# Reading an antibody's grip on a small helical protein

The antibody in this tutorial covers one face of a small, mostly helical protein. The face is built from neighbouring helices and a short loop. Its middle is rich in aromatic rings, and charged side chains lie around them. The protein is ubiquinol cytochrome c reductase subunit 6 from Ectocarpus, a brown alga. Every structure and every outcome below is computed from models of the complex, not measured.

Residues are numbered straight along each chain shown, not by an antibody scheme.

Target sequence: MDDDEPVDPLTGIRATCGETTACSATMSEYKACVERVTSKGFGTCEPWFFDYISCVDKCAAPKIMKATK

Starting antibody, heavy and light variable domains: VH: EVQLQQSGPELVKPGASVKMSCKASGYTFTDNVMHWNKQSHGKSLEWIGYILVLFGDTGYNHKFKGKATLTVDKSSSTAYMDVRTLTSEDSAVYYCGRKSPNSGPYWGQGTTLTVSS VL: DVLMTQTPLSLPVSLGDQASISCRSSQTLLHSNGNTYLEWYLQKPGQSPKLLIYKVSNRASGVPDRFSGSGSGTDFTLKISRVEAEDLGVYYCFQRLHTPYTFGGGTKLEIK

Predicted complex (target, then binder):
Amino acid sequence: MDDDEPVDPLTGIRATCGETTACSATMSEYKACVERVTSKGFGTCEPWFFDYISCVDKCAAPKIMKATK
Amino acid sequence: EVQLQQSGPELVKPGASVKMSCKASGYTFTDNVMHWNKQSHGKSLEWIGYILVLFGDTGYNHKFKGKATLTVDKSSSTAYMDVRTLTSEDSAVYYCGRKSPNSGPYWGQGTTLTVSS
Amino acid sequence: DVLMTQTPLSLPVSLGDQASISCRSSQTLLHSNGNTYLEWYLQKPGQSPKLLIYKVSNRASGVPDRFSGSGSGTDFTLKISRVEAEDLGVYYCFQRLHTPYTFGGGTKLEIK
Repeated sequence: MDDDEPVDPLTGIRATCGETTACSATMSEYKACVERVTSKGFGTCEPWFFDYISCVDKCAAPKIMKATK
Repeated sequence: EVQLQQSGPELVKPGASVKMSCKASGYTFTDNVMHWNKQSHGKSLEWIGYILVLFGDTGYNHKFKGKATLTVDKSSSTAYMDVRTLTSEDSAVYYCGRKSPNSGPYWGQGTTLTVSS
Repeated sequence: DVLMTQTPLSLPVSLGDQASISCRSSQTLLHSNGNTYLEWYLQKPGQSPKLLIYKVSNRASGVPDRFSGSGSGTDFTLKISRVEAEDLGVYYCFQRLHTPYTFGGGTKLEIK
């Protein structure tokens, strides 16, 4: 989590959420999918990508609400 | 509102390459998947592939592997498709389409590619 | 690749008629999670395709309730209870379970 410092506070909140234990786990599953699909030459990682995005969204929502008040 | 604005029509010679664009607005570009589809005149649609915008990872229909290359420029919210080694069989309308976990796909207006000698 | 076969290829109707379009896949579209990944699209003349139905029977936002989808496994049907002029165009089924994702050949709904 180095400093391509986000211009938008939402970007920073989402980056922090991506580093939580839960969302890091979904990221690991996503990366495993990318390696499998690359090795096989077929398949889709779209569901794993959406799992990660959904995890970040769930973490970020209360933080965004707090930041805007 | 969601908008996908695709680049204008292309007329090119066989053997050339073309890079067409799909500019997104009205949603968070990086949290989405961009799909590309081909529609040849008078024929059904073919799925070309996707790009997972946040990470840049791609998946391709085997028929288009080595033929099409999908990229994104996150700073301009624009997806690109480069089609190489063009033949008359590549003449088609090409659509981008964005999908999120809970909505879509929503399609752009299409880019017409004509490959003519 | 999963072959998606639509029938009929052309479906002439009068306004107000019921229309029925069939789609058969060469492999089951049922996922172990219980979902079936079959979609229906309408492409009106001069327009890009628009989603009508996802997961067999769920209408997309803004789609009128005269559109209904049904089926399971490999056999699917789209029905339009009372055809209106705005319903004319080409209908495609599409599967999103097996890569490459594949479309049916299309069914043109047109006035008799």

In the starting model the heavy chain covers the rings of target Tyr30, Phe49, Phe50 and Tyr52. Heavy His35 hydrogen-bonds to target Glu46, and heavy Asp31 forms a salt bridge with target Arg14. The light chain reaches the loop around target Gly43 and Thr44. Each mutant below is compared with the working design, the best so far.

## Heavy L54H and F55M, light R96K

What happens when two oily residues in the second heavy loop become histidine and methionine, while a light-chain arginine becomes lysine? This mutant ranks far worse, and the working design stays. Heavy Leu54 had rested on target Phe49 and Tyr52, and heavy Phe55 on Met27, Tyr30, Phe49 and Tyr52. The mutant's modelled placement is too uncertain to compare contacts, so the three edits cannot be told apart.

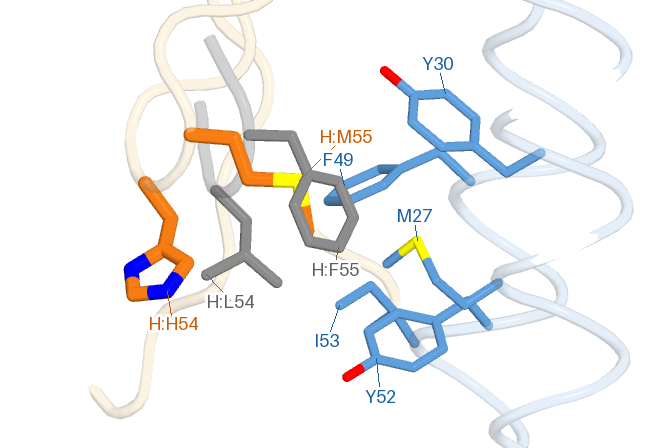
Heavy F55M and L54H near target Met27, Tyr30, Phe49, Tyr52 and Ile53, with old side chains gray, new ones orange and the target's blue. These views use one predicted model apiece and draw its polar contacts as dashes; the text follows the consensus of the predictions, so the two can differ.

## Heavy V33M and F55I

Can a longer side chain at heavy 33 pair with a smaller, branched one at heavy 55? Computed binding goes down sharply, so neither edit is kept. Heavy Val33 had sat against target Glu46, Phe49 and Phe50, and heavy Phe55 against its cluster of rings. Again the model finds no trustworthy placement. Methionine's extra length may crowd the site, but the pairing hides which edit matters.

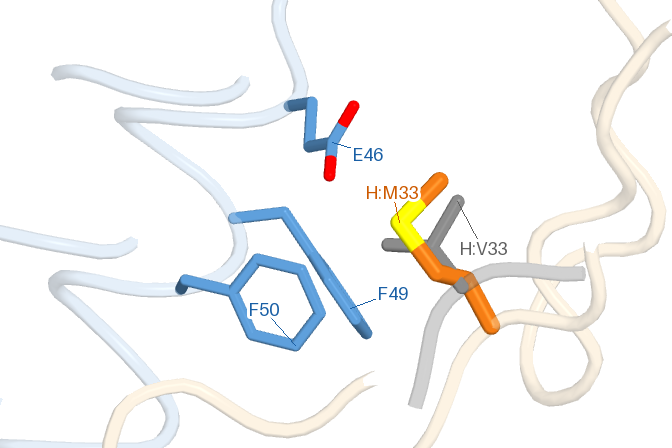
Heavy V33M beside target Glu46, Phe49 and Phe50.

## Heavy V53P

Does a rigid proline suit the second heavy loop at position 53? Predicted affinity hardly moves, and the working design keeps its valine. Heavy Val53 only grazed target Phe49, and proline makes no lasting contact. A light-chain hydrogen bond, from Thr99 to the backbone of target Gly43, also disappears. The small effect probably reflects how little this side chain touched in the first place.

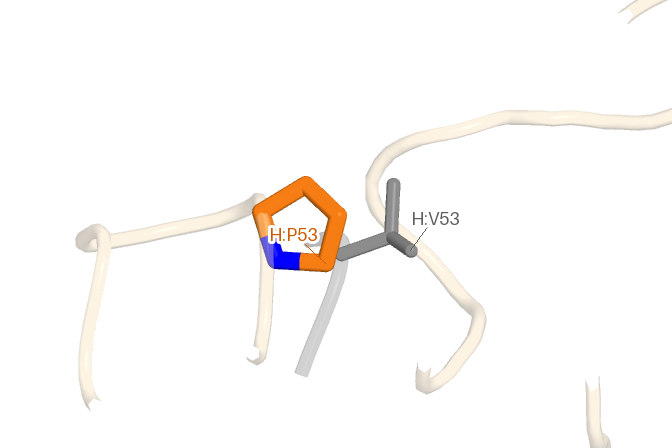
Heavy V53P, with no target residue close enough to be drawn.

## Heavy N32D, L52I and P101G

How much do three changes spread over all three heavy loops matter? Taken together, very little: the mutant ranks about level, and the working design is unchanged. Heavy Ile52 still lies on target Tyr30 and Phe49 but loses Cys45. Heavy Gly101 keeps only a faint touch on target Phe50 and gives up Ile53, while position 32 stays at the fringe. Isoleucine is as oily as leucine, which may help preserve the centre.

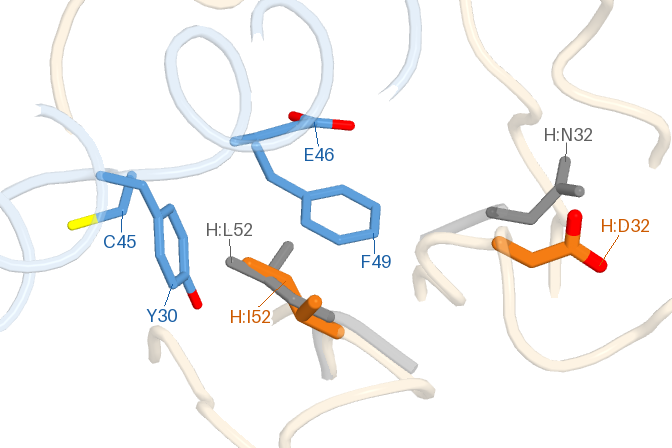
Heavy L52I and N32D near target Tyr30, Cys45, Glu46 and Phe49.

## Heavy F55L and S100V

Will leucine do the work of phenylalanine at heavy 55, with valine replacing serine at heavy 100? The mutant is predicted to bind more weakly, and both edits are dropped. Heavy Leu55 keeps target Tyr30 and Phe49 but loses Met27 and Tyr52. Heavy Tyr50 also lets go of target Thr44 and the backbone of Cys45. Position 100 barely meets target Phe50 either way. Leucine's smaller, non-aromatic side chain may cover less of the ring cluster, though the edits were not separated.

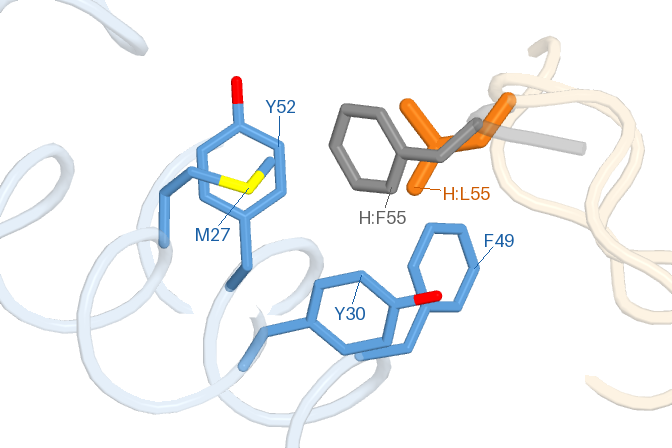
Heavy F55L near target Met27, Tyr30, Phe49 and Tyr52.

## Light Y101Q

Can glutamine, polar but without a ring, replace tyrosine in the third light loop? Computed binding falls a long way, and the tyrosine stays. Light Tyr101 had hydrogen-bonded to target Thr44 and Glu46, whereas the mutant has no dependable modelled placement. This edit stands alone, so the drop belongs to it. Polarity without an aromatic ring seems not to be enough here.

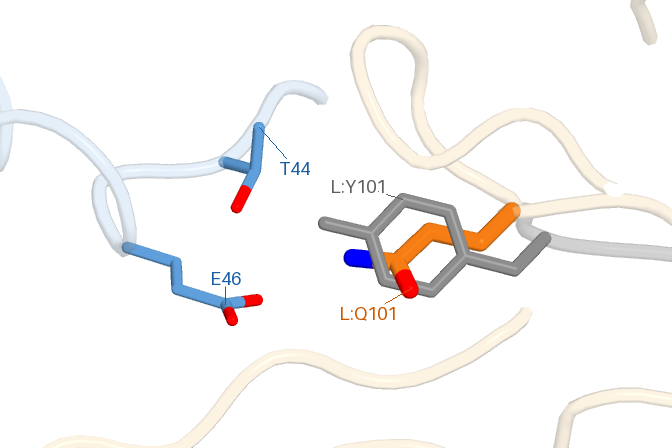
Light Y101Q near target Thr44 and Glu46.

## Light R96K and Y101T

What if position 101 keeps a hydroxyl but loses the ring, while nearby Arg96 becomes lysine? The mutant ranks worse, so the working design stands. Neither new side chain holds a steady contact, and the hydrogen bonds from light Tyr101 to target Thr44 and Glu46 are gone. Heavy Lys99 gains a salt bridge with target Glu46, yet this does not make up the loss. Threonine may simply be too small to replace tyrosine.

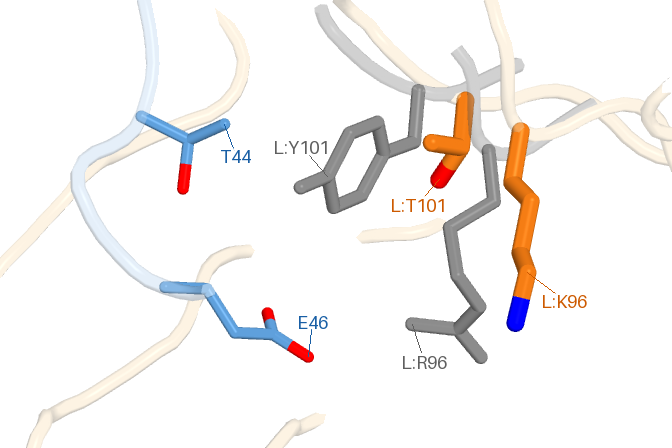
Light Y101T and R96K near target Thr44 and Glu46.

## Heavy L52H and light Y101S

Could histidine sit at heavy 52 while serine takes over at light 101? Predicted affinity decreases greatly, and neither edit goes forward. Heavy Leu52 had covered target Tyr30, Cys45 and Phe49, and light Tyr101 had bonded to Thr44 and Glu46. With no reliable placement for the mutant, its new contacts cannot be read. Histidine is more polar than leucine, a plausible mismatch with the oily centre, but serine's share is unknown.

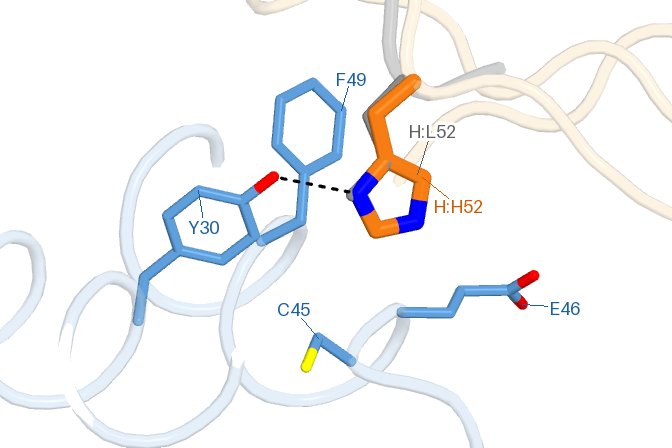
Heavy L52H near target Tyr30, Cys45, Glu46 and Phe49.

## Heavy P101K

What does a long, positive side chain do in the third heavy loop, where proline sat? This mutant ranks better and becomes the working design. Heavy Pro101 had rested on target Phe50 and Ile53. Heavy Lys101 keeps Phe50, leaves Ile53 and forms a salt bridge with target Asp57. The likely reason is opposite charge, and because the edit is alone, the gain is its own.

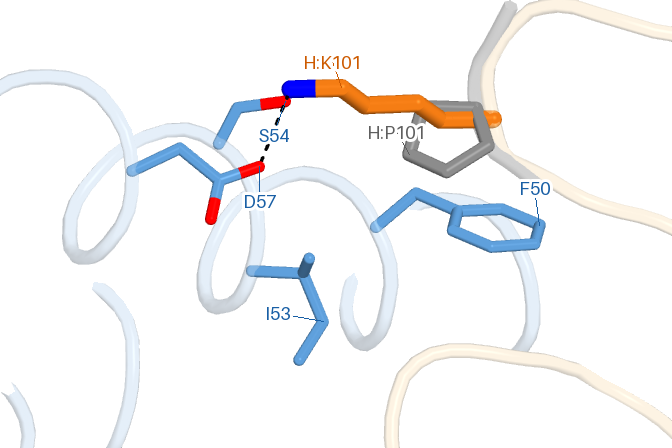
Heavy P101K near target Phe50, Ile53, Ser54 and Asp57.

## Heavy L52F, K99S and N102D

Starting from that lysine, can the centre take a ring at heavy 52, with serine at 99 and aspartate at 102? Computed binding goes up, and all three edits are carried forward. Heavy Phe52 covers the same target residues as leucine did: Tyr30, Cys45, Glu46 and Phe49. Heavy Ser99 hydrogen-bonds to target Glu46, which lysine had only grazed, while position 102 touches nothing steadily. Two salt bridges also appear, heavy Asp57 to target Lys31 and light Arg96 to target Glu46. Better-matched polar contacts may explain the gain, but no single edit can claim it.

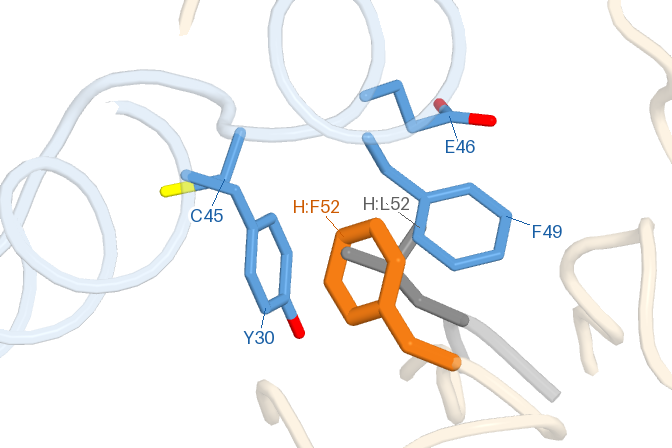
Heavy L52F near target Tyr30, Cys45, Glu46 and Phe49.

## Heavy D57E and K101I

Is one extra carbon harmless at heavy 57 if the lysine at 101 also turns oily? The mutant is predicted to bind far more weakly, and the working design is kept. Heavy Glu57 still bonds to target Tyr30 but loses its salt bridge with Lys31. Heavy Ile101 lies on target Phe50, Ile53 and Ser54 but cannot pair with Asp57. Losing both charge pairs is a reasonable explanation for the two edits together.

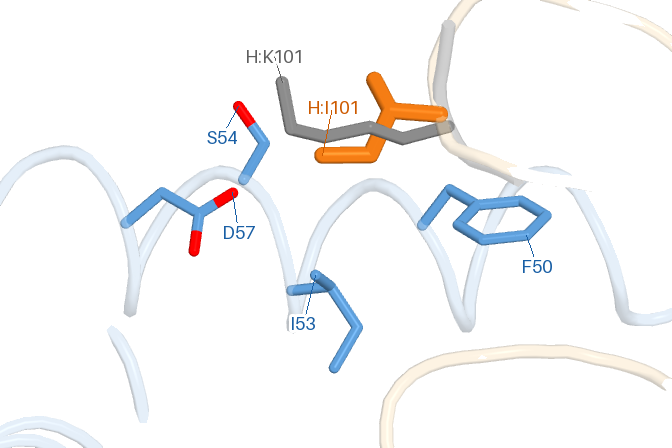
Heavy K101I near target Phe50, Ile53, Ser54 and Asp57.

## Heavy V53P and F55S

Proline returns at heavy 53, now with small, polar serine replacing phenylalanine at 55. Does the surface miss the ring? The mutant ranks better, and both edits join the working design. Heavy Phe55 had covered target Met27, Tyr30, Phe49 and Tyr52, while heavy Ser55 keeps only a hydrogen bond to Tyr30. Proline still touches nothing steadily. The contacts alone do not explain a gain after so much lost coverage, and the edits' shares remain unknown.

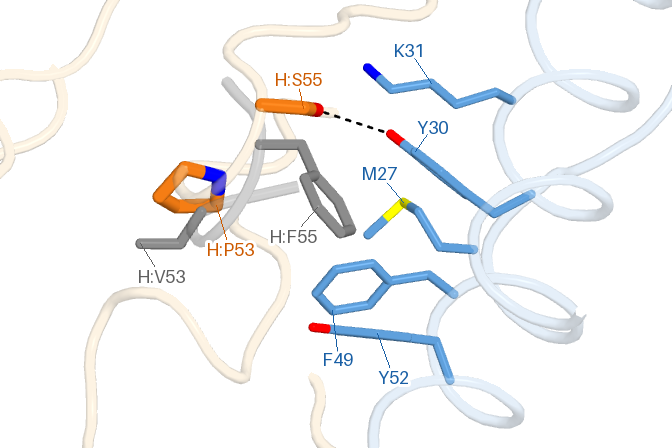
Heavy F55S and V53P near target Met27, Tyr30, Lys31, Phe49 and Tyr52.

## Light L97R

Does a positive charge help at light 97, beside the target's loop? Predicted affinity stays about the same, so leucine remains. Light Leu97 had only light contact with target Gly43 and Thr44, and arginine has still less, reaching Thr44 alone. The heavy Asp57 salt bridge with target Lys31 and light Tyr37's contact with target Pro47 also drop out of the model. Those losses sit oddly with so small a change, and the contacts do not settle why.

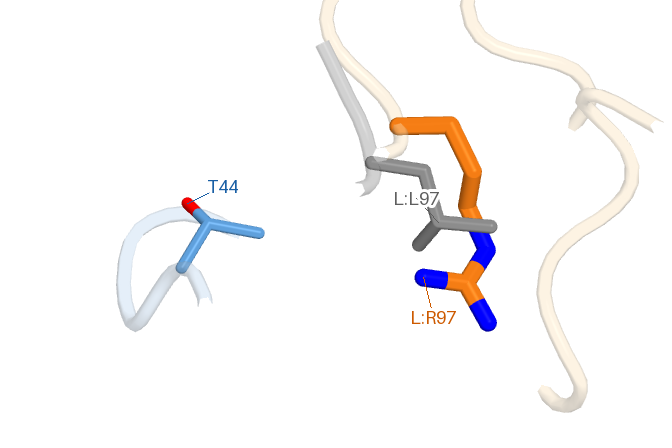
Light L97R near target Thr44.

## Heavy D31M and L54I, light Y101L

Can oily side chains replace both heavy Asp31 and light Tyr101, with isoleucine at heavy 54? Computed binding drops heavily, and none of the edits is kept. Heavy Met31 still lies against target Arg14 and Ile53 but has no charge for a salt bridge. Light Leu101 loses every steady contact with target Thr44 and Glu46, while heavy Ile54 stays on Phe49. Lost polar partners are a likely cause, though the bundle cannot say which counts most.

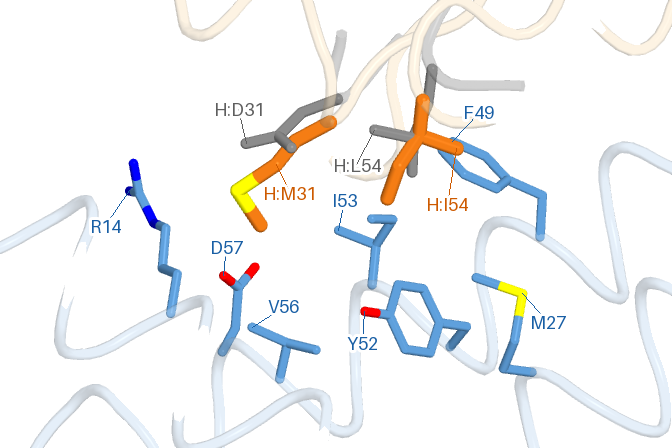
Heavy D31M and L54I near target Arg14, Met27, Phe49, Tyr52, Ile53, Val56 and Asp57.

## Heavy Y50T and F52H

What if two neighbouring rings in the second heavy loop give way to threonine and histidine? The mutant ranks far worse, leaving the working design as it was. Heavy Tyr50 had bonded to the backbone of target Cys45 and rested on Glu46, but Thr50 holds neither. Heavy His52 keeps target Tyr30 and Phe49 yet loses Cys45 and Glu46. Threonine's smaller size probably contributes, but the edits were made together.

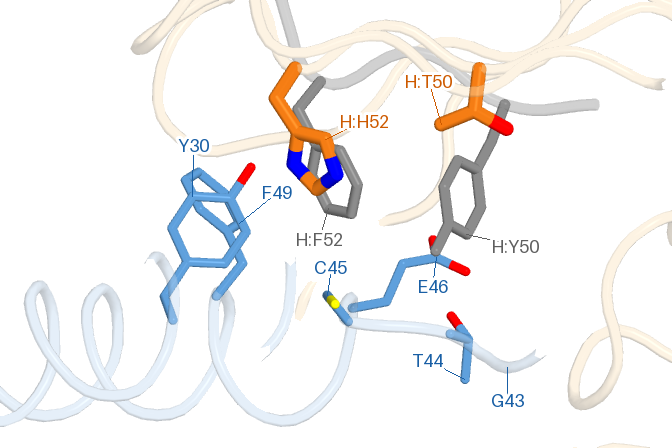
Heavy F52H and Y50T near target Tyr30, Gly43, Thr44, Cys45, Glu46 and Phe49.

## Heavy T30S, Y50R and S99P

Would arginine at heavy 50 suit a site near target Glu46, with serine at 30 and proline at 99? Predicted affinity falls steeply, and all three are set aside. The model offers no reliable placement, so any new arginine contact is unknown. In the working design, heavy Tyr50 meets target Cys45 and Glu46, and heavy Ser99 bonds to Glu46. Proline's side chain cannot form that hydrogen bond, one possible part of the loss.

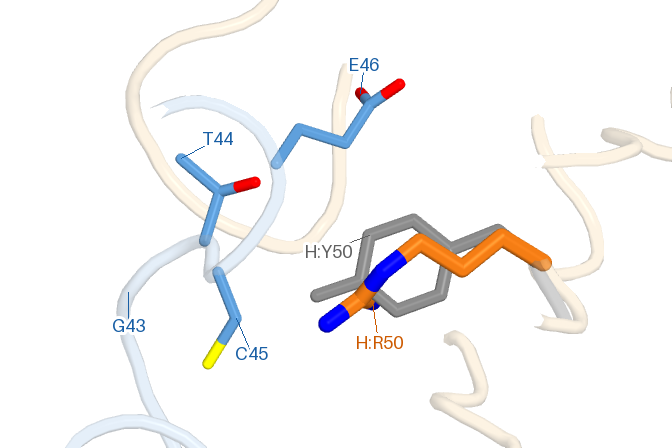
Heavy Y50R laid onto the earlier design's pose, near target Gly43, Thr44, Cys45 and Glu46.

## Heavy D57L

Can leucine, similar in size but uncharged, replace heavy Asp57? On its own, this edit makes the mutant rank far worse, and aspartate stays. Heavy Asp57 had hydrogen-bonded to target Tyr30, formed a salt bridge with Lys31 and rested on Val34. Leucine keeps only Val34. The missing negative charge is the natural explanation.

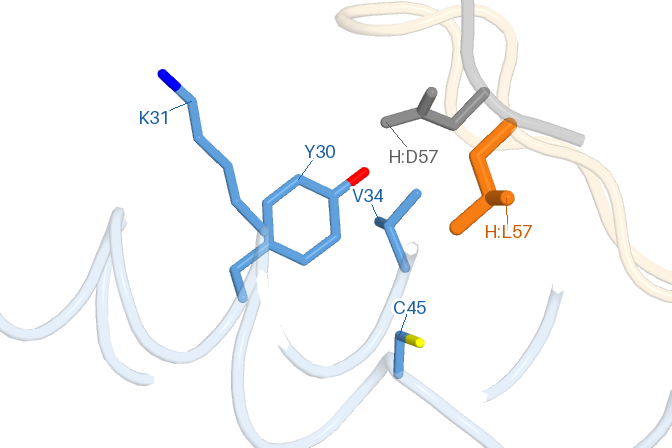
Heavy D57L near target Tyr30, Lys31, Val34 and Cys45.

## Heavy Y50W, F52M and S55G

Does a larger ring at heavy 50 work alongside methionine at 52 and glycine at 55? The mutant is predicted to bind much more weakly, and the working design holds. Heavy Trp50 shifts to target Thr44 and the backbone of Gly43, leaving Cys45 and Glu46. Heavy Met52 keeps its predecessor's contacts, but Gly55 has no side chain to bond with Tyr30. Light Tyr37 and Tyr101 also lose contacts. Tryptophan's bulk may disturb the fit, though the bundle leaves this open.

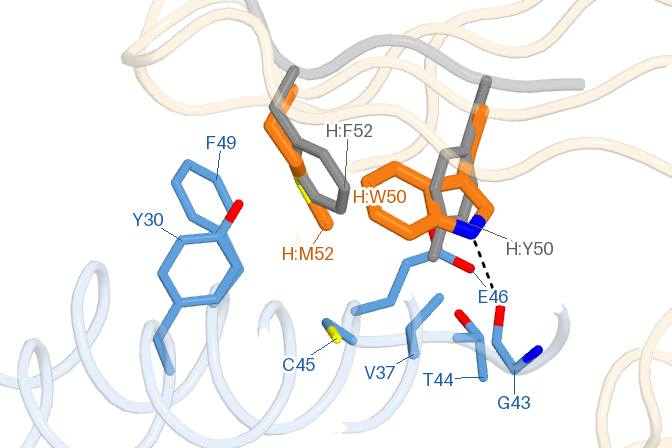
Heavy F52M and Y50W near target Tyr30, Val37, Gly43, Thr44, Cys45, Glu46 and Phe49.

## The design that remains

The overall best is the working design carrying heavy P101K, then L52F, K99S and N102D, then V53P and F55S. It ranks far better than the start in the predictions.

Final antibody, heavy and light variable domains: VH: EVQLQQSGPELVKPGASVKMSCKASGYTFTDNVMHWNKQSHGKSLEWIGYIFPLSGDTGYNHKFKGKATLTVDKSSSTAYMDVRTLTSEDSAVYYCGRSSKDSGPYWGQGTTLTVSS VL: DVLMTQTPLSLPVSLGDQASISCRSSQTLLHSNGNTYLEWYLQKPGQSPKLLIYKVSNRASGVPDRFSGSGSGTDFTLKISRVEAEDLGVYYCFQRLHTPYTFGGGTKLEIK

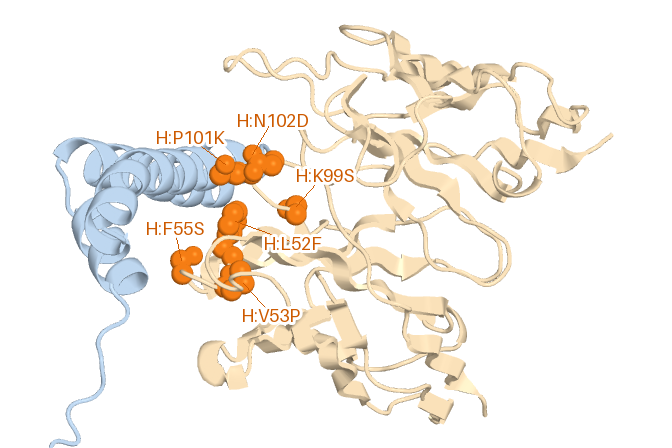
The whole final complex, with the target pale blue, the binder pale orange and the side chains that differ from the start shown as orange spheres.

## What this target wants from a binder

The predictions favor charge pairs around an oily centre. The clearest evidence comes from edits made alone. Heavy 101 gains from lysine, which faces target Asp57. Heavy 57 needs its aspartate, near target Tyr30 and Lys31: leucine costs a great deal, and even glutamate appears only in a losing pair. Light 101 favors tyrosine, since glutamine alone is costly and threonine, serine and leucine all appear in losing mutants.

Other lessons are less certain. Heavy 52 suits a broad, oily side chain over target Tyr30 and Phe49, and histidine there appears only in losing combinations. Heavy 50 seems to want tyrosine, as threonine, arginine and tryptophan all arrive in mutants that fall far. Serine at heavy 99 suits target Glu46, but its gain is shared. Serine at heavy 55 works with proline at 53, while bulkier oily replacements for the original phenylalanine do not fare well in their bundles.

Heavy 53 and light 97 tolerate single changes with little effect. The main things to avoid are removing a paired charge, shrinking the tyrosine at light 101, and judging an edit by the amount of surface it covers.